The target is thioredoxin: MATIDVTEDTFEETVTGEGITLVDAWADWCGPCKRFAPVFEKASEEHTDATFAKLDTEANQGLAAALEIQSIPTLMVFRDGILVFREAGALPPAALEDLIKQVKDLDMDEVRRQVDEQNAQG

The starting binder is a nanobody, numbered sequentially along its chain: EVQLVESGGGLVKPGGSLRLSCAASGFGVWLFPMAWFRQAPGKEREFVSKIEINGSTNYADSVKGRFTISRDNAKNSLYLQMNSLRAEDTAVYYCARVEIFLGTPKYIWGQGTLVTVSS

Here is the predicted structure of the unmutated complex.
């Protein structure tokens, strides 16, 4: 109900807006994805100020490849169009809740500045 | 396999121009923030420019107004147009894919291309 589906055609507009967007990359064959889905859905009902998007990697194989998704589920979180979290694996409810609070608490000016630091070591 | 391959470097006189290219594979350049950094001999690698997923750009003060970052999504490539080059722009230039993990940047780097600005 509170989640939306995202596809190749809608992904960029979905993740580049202001605010927080979470993307759950999944597939029907993926057991851990099925266990994470209700956790993600419940969070979408409790955090109505954020966008919760589902990416079916089987239906969107080109996008999944371009995103370098190598295992599922993969959770991505964007804030104000900036990818600020990306990890494979399902999160328990408490961890997802903590992640959302951390993202809401990010100082986005600081986040942008850290990329702009003059001495990046790779 | 994710790879970034820079090209277009060379020797140029002060006041001249060069266009650097970065060919990406294994991911889509439009789906990650992308950046240029440079490293002069004996110095640490420093930020030059970035382009965000939404197309917003940012530049180091030392290059603002002279350098332009862009991308061509169909060619999966990132570019840096460098105009009004100065001797202090001499460096190895690196293309980078940027990810931010809760405020901490992570980079995937190309191998670099040398730009020499000399009379």
């Amino acid at each position: 109900m509170a989640t939306i589906d995202v596809t190749e055609d809608t992904f960029e507009e979905t993740v580049t807006g202001e605010g927080i967007t979470l993307v759950d990359a999944w597939a029907d064959w993926c057991g851990p994805c099925k266990r994470f889905a209700p956790v993600f859905e419940k969070a979408s009902e409790e955090h109505t100020d954020a966008t919760f998007a589902k990416l079916d990697t089987e239906a969107n194989q080109g996008l999944a490849a371009a995103l370098e998704i190598q295992s599922i589920p993969t959770l991505m979180v964007f804030r104000d169009g900036i990818l600020v979290f990306r990890e494979a694996g399902a999160l328990p409810p408490a961890a997802l809740e903590d992640l959302i609070k951390q993202v809401k608490d990010l100082d986005m000016d600081e986040v942008r500045r850290q990329v702009d630091e003059q001495n990046a070591q790779g | 396999e994710v790879q970034l391959v820079e090209s277009g470097g060379g020797l140029v006189k002060p006041g001249g121009s060069l266009r650097l290219s970065c060919a990406a594979s294994g991911f889509g350049v439009w789906l990650f923030p992308m950046a240029w950094f440079r490293q002069a001999p004996g110095k640490e690698r420093e930020f030059v420019s970035k382009i965000e997923i939404n197309g917003s750009t940012n530049y180091a003060d030392s290059v603002k107004g002279r350098f332009t970052i862009s991308r061509d999504n169909a060619k999966n490539s990132l570019y840096l147009q460098m105009n009004s080059l100065r001797a202090e722009d001499t460096a190895v230039y690196y293309c980078a894919r940027v990810e931010i993990f809760l405020g901490t940047p992570k980079y995937i780097w190309g191998q670099g291309t040398l730009v020499t600005v000399s009379s």

All structures and binding changes described here are computational predictions, not experimental observations.

Together, Gly28Phe and Asn58Asp in the binder are expected to lower affinity for the target sharply. In the starting design, Gly28 of CDR1 forms a backbone hydrogen bond with target Ala66, and Asn58 of CDR2 hydrogen-bonds to target Asp116. The variant cannot be placed reliably. The ring may crowd the target helix, or the new aspartate may repel Asp116, but the two effects cannot be separated. The starting design remains the reference, the best design so far, on which each variant is built.

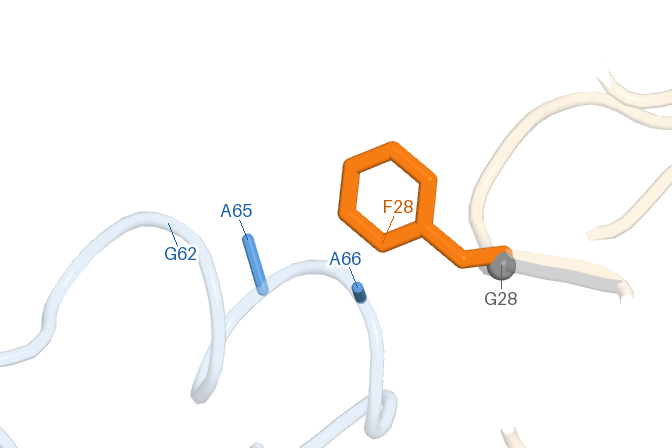
Gly28Phe is laid onto the earlier pose, with the old residue in gray, the new side chain in orange, and target Gly62, Ala65 and Ala66 in blue. Each close-up shows one of several predicted models, with close polar atoms joined by dashes; only those that persist from model to model count as bonds in the text.

For the pair Leu31Ala and Ile100Val, predicted binding improves. Binder Leu31 rests against target Phe11, Leu63, Ala66 and Leu67; alanine keeps only the latter two, while the neighbouring binder Trp30 takes over Phe11 and Leu63. In CDR3, Ile100 contacts target Val111 and Val115, whereas valine only grazes target Ile82 through Phe85. Binder Leu102 gains target Gln102, and binder Glu99 loses its salt bridge to target Arg86. Smaller side chains may let the loops settle better, although neither edit can be credited alone. Both enter the reference.

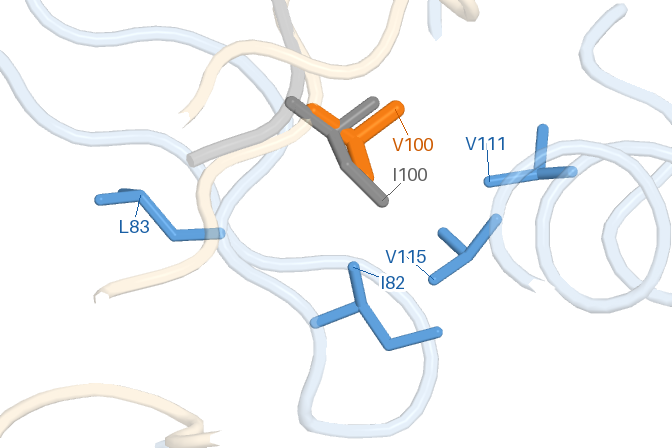
Ile100Val is shown with target Ile82, Leu83, Val111 and Val115.

Here Phe27Leu is examined, and modelled binding is greatly diminished by it. Phe27 of CDR1 only brushes target Ala65, Ala66 and Glu68, yet the leucine variant has no dependable binding mode. Such slight contacts do not explain the loss; the ring may instead support the shape of its own loop. Phe27 is retained.

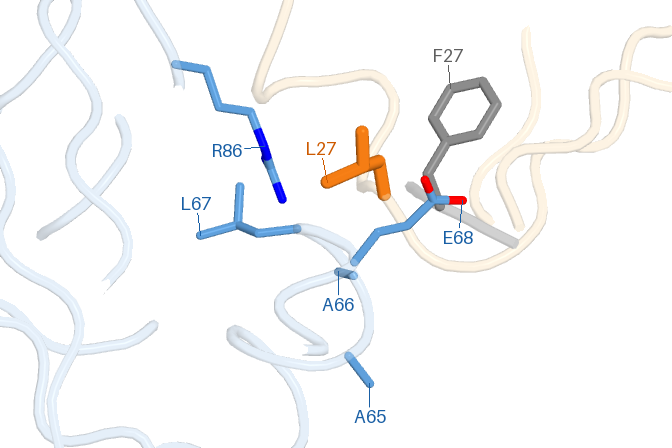
Phe27Leu is shown with target Ala65, Ala66, Leu67, Glu68 and Arg86.

The Ala31Ile variant gives a large predicted loss of affinity. Binder Ala31 sits against target Ala66 and Leu67, and with isoleucine no convincing complex emerges. Since the equally large leucine is accommodated in the starting design, the likelier difficulty is branching next to the backbone. The reference keeps alanine.

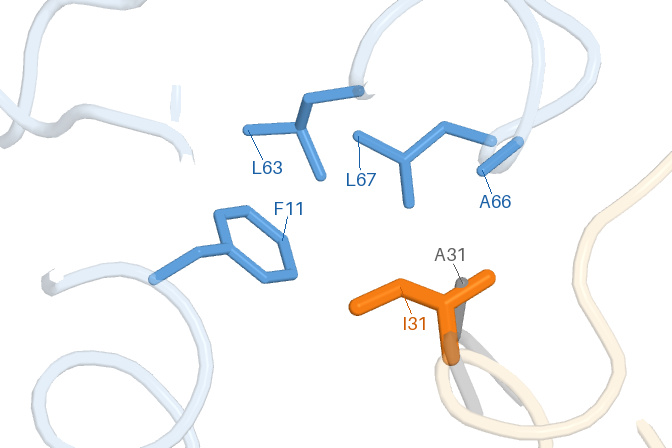
Ala31Ile is shown with target Phe11, Leu63, Ala66 and Leu67.

After Gly28Arg, the binder is predicted to hold the target more loosely than the reference does. Arginine preserves the backbone hydrogen bond to target Ala66 and adds packing there, while binder Lys50 and Ile53 gain target Val115 and Phe78, respectively. However, binder Glu99 now lies near target Glu68, and repulsion between these acids may outweigh the added contacts. The edit is dropped.

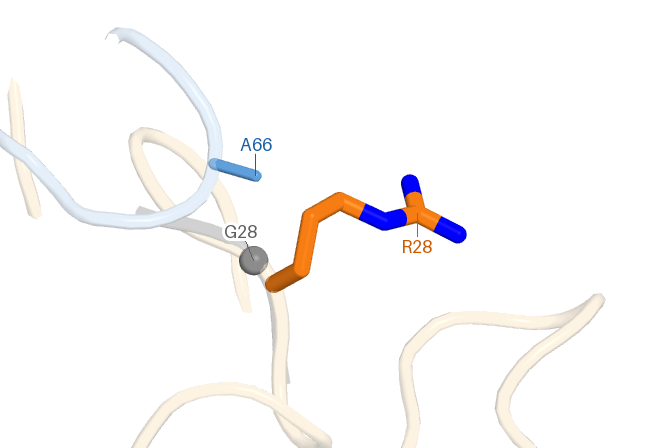
Gly28Arg is shown beside target Ala66.

With Gly28Ala and Val100Leu, the binder appears in the model to bind about as tightly as the reference. Binder Ala28 keeps the hydrogen bond to target Ala66 and also nestles against that residue. Binder Leu100 replaces valine's glancing contacts with a backbone hydrogen bond to target Leu83, but binder Ala31 loses target Leu67. Gains and losses may cancel, and neither edit is carried forward.

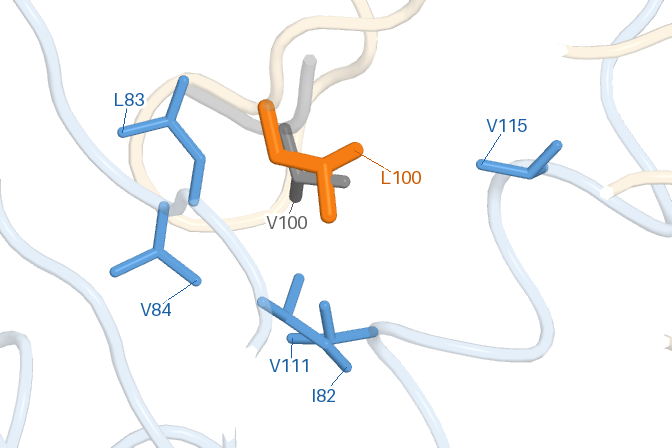
Val100Leu is shown with target Ile82, Leu83, Val84, Val111 and Val115.

Leu102Glu in the binder is expected to lower affinity severely. Leu102 of CDR3 forms a backbone hydrogen bond with Val84 on a target strand and lays its side chain against target Phe85 and Gln102. With glutamate, the binder finds no trustworthy placement, plausibly because a carboxylate must shed water to occupy this largely nonpolar site. Leucine stays.

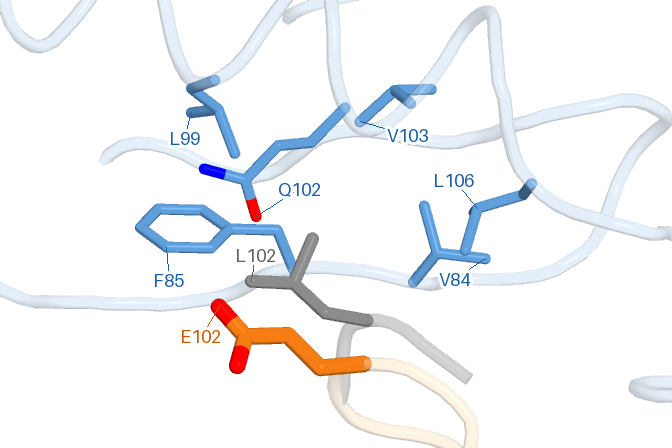
Leu102Glu is shown with target Val84, Phe85, Leu99, Gln102, Val103 and Leu106.

When Ala31Tyr is combined with Glu99Met, predicted binding holds about level. Binder Tyr31 reaches target Phe11 and Leu63 as well as Ala66 and Leu67. In CDR3, Met99 skims target Gln118 and Asn119, where glutamate has no stable partner. The pose shifts: binder Trp30 trades its packing on target Phe11, Leu63 and Ala66 for a hydrogen bond to target Glu12, and binder Pro33 and Phe37 meet target Leu83 and Asn119, respectively. Binder positions 30 and 31 thus seem to compete for one hydrophobic patch. The reference is unchanged.

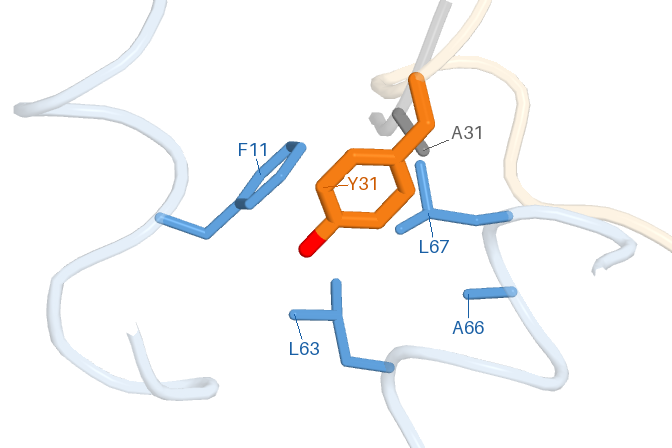
Ala31Tyr is shown with target Phe11, Leu63, Ala66 and Leu67.

Here Phe27Met and Gly103Ala are examined together, and computed binding is diminished. Binder Met27 still brushes target Ala65 and Ala66 but no longer Glu68. Gly103 of CDR3 lightly touches target Leu106, Val111 and Gln114, whereas alanine makes no lasting contact. Binder Pro105 also loses target Gln114, although binder Ile53 gains target Phe78. The added methyl may reshape CDR3, but removal of the Phe27 ring could equally be responsible. Neither edit is kept.

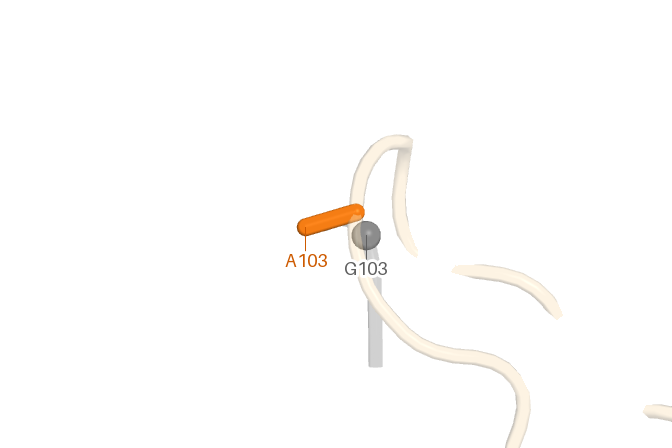
Gly103Ala is shown with the old binder laid onto the new pose and no target residue near enough to draw.

The Phe101Tyr variant gives a predicted gain in affinity. Phe101 of CDR3 lies against target Phe85; tyrosine maintains that contact and both packs against and hydrogen-bonds to target Glu87. These two side chains project from the same face of a strand, so a ring tipped with a hydroxyl probably suits the aromatic and the acidic partner at once. Tyr101 joins the reference.

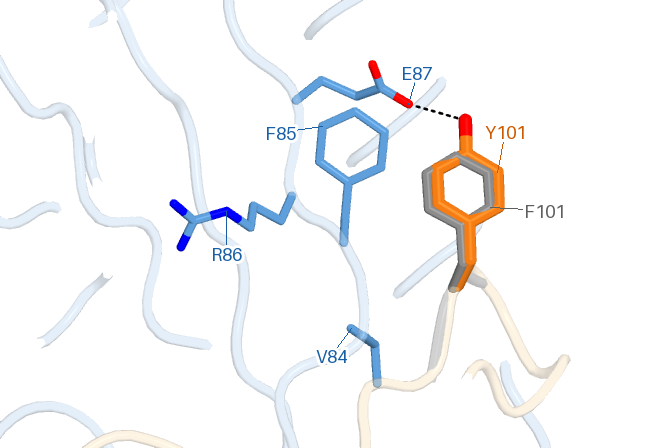
Phe101Tyr is shown with target Val84, Phe85, Arg86 and Glu87.

After Gly26Met, the binder's modelled hold on the target is looser than that of the reference. Both residues at this CDR1 position merely graze target Ala65 and Glu68, so the longer side chain adds no packing, and binder Glu99 loses contact with target Leu83. Glycine may permit a backbone conformation that other residues disfavour. It is retained.

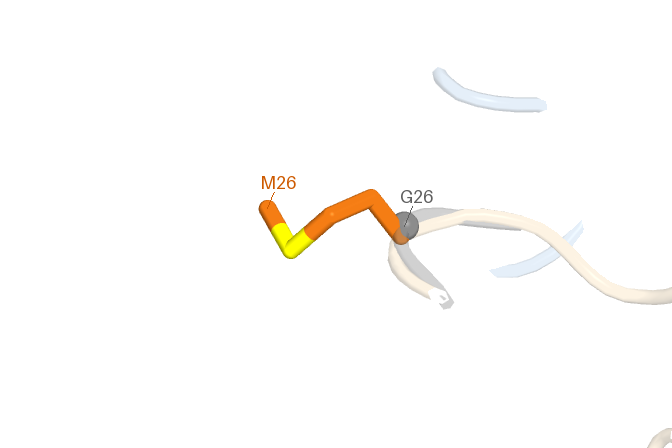
Gly26Met is shown with no target residue near enough to draw.

With Asn54Leu, the binder appears to bind far less tightly in the model. Asn54 of CDR2 rests on target Thr16, and the leucine variant yields no reliable complex. That contact alone hardly explains so large an effect, though asparagine often stabilises tight turns and may do so here. The edit is discarded.

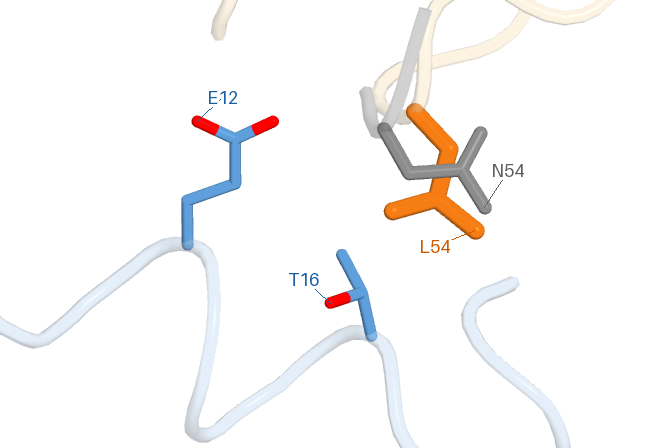
Asn54Leu is shown with target Glu12 and Thr16.

Gly26Lys and Glu99Trp in the binder are together expected to lower affinity substantially. Binder Lys26, like glycine, only skirts target Ala65 and Glu68. Binder Trp99 extends glutamate's contact with target Leu83 to Phe85 and Arg86, but binder Glu44 loses target Asn119, and binder Asn58 loses its hydrogen bond to target Asp116. The bulky indole may gain local packing at the expense of distant contacts, although replacing Gly26 could also contribute. The reference stands.

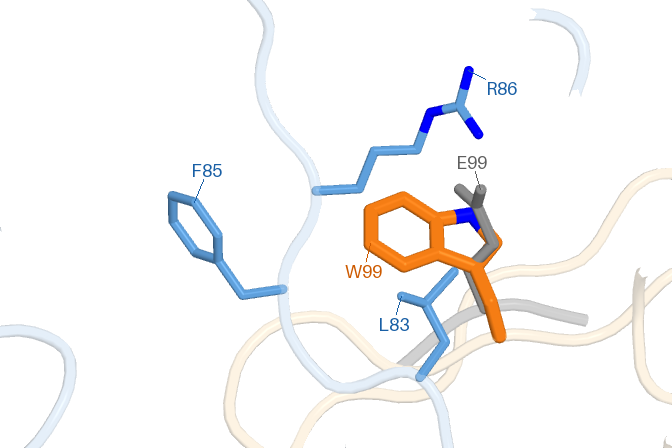
Glu99Trp is shown with target Leu83, Phe85 and Arg86.

In the case of Ile53Arg, predicted binding improves. Ile53 of CDR2 leans on target Thr16, whereas arginine forms a salt bridge with Glu12 on a target helix. Binder Trp109 also gains target Gly122. Against this, binder Asn54 leaves Thr16, binder Arg97 approaches the like-charged target Arg86, and binder Val100 loses the packing on target Ile82 and backbone bond to target Leu83 that it has in the current reference. The new charge pair plausibly outweighs these costs, and Arg53 is carried forward.

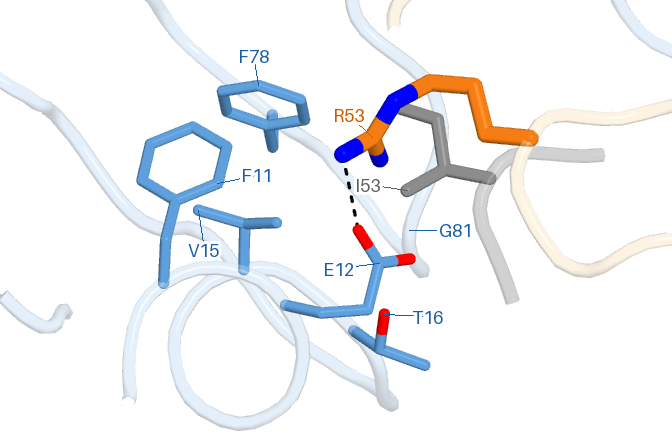
Ile53Arg is shown with target Phe11, Glu12, Val15, Thr16, Phe78 and Gly81.

Here Arg97Asn is examined, and computed binding is strongly diminished by it. Arg97 of CDR3 forms a salt bridge with target Glu68 while lying near target Arg86. The asparagine variant cannot be positioned with confidence, which suggests that the salt bridge matters more than relief from the neighbouring positive charge. Arginine is retained.

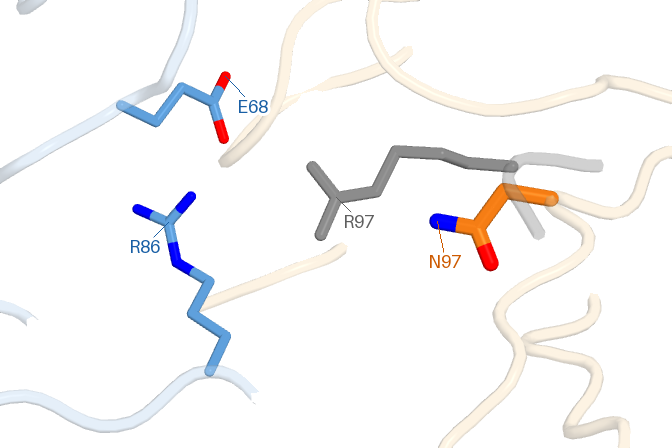
Arg97Asn is shown with target Glu68 and Arg86.

The best design overall carries Leu31Ala, Ile53Arg, Ile100Val and Phe101Tyr. It is predicted to bind far better than the starting design, and its interface is modelled with moderate confidence.

Its sequence is: EVQLVESGGGLVKPGGSLRLSCAASGFGVWAFPMAWFRQAPGKEREFVSKIERNGSTNYADSVKGRFTISRDNAKNSLYLQMNSLRAEDTAVYYCARVEVYLGTPKYIWGQGTLVTVSS

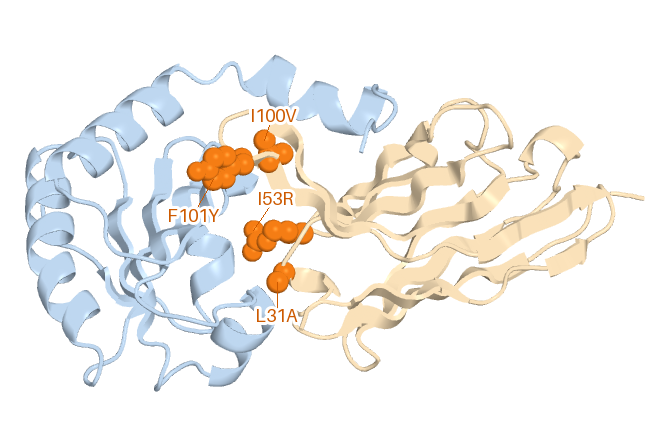
The whole final complex is shown with the target in pale blue, the binder in pale orange, and side chains that differ from the start as orange spheres.

Against thioredoxin, the predictions favour a CDR3 that follows the target strand from Leu83 to Glu87. Binder Leu102 supplies a backbone hydrogen bond and hydrophobic packing, and a hydroxyl-bearing ring at binder position 101 serves both target Phe85 and Glu87. In CDR1, Trp30, Ala31 and Phe32 cover the nonpolar surface around target Leu63, Ala66 and Leu67, with binder Ala31 and Val100 favoured as a pair. Long, positive side chains suit the target's acids: binder Arg53, Arg97 and Lys50 meet target Glu12, Glu68 and Asp116, respectively, although Lys50 is never varied. Framework contacts around target Ala120 likewise go untested.

The predictions disfavour an acid at binder position 102, isoleucine at 31, leucine at 54, loss of Arg97 or the Phe27 ring, and large replacements for Gly26 or Gly28. They also caution against treating light contact as freedom to edit, since residues that scarcely meet the target may hold the binding loops in shape.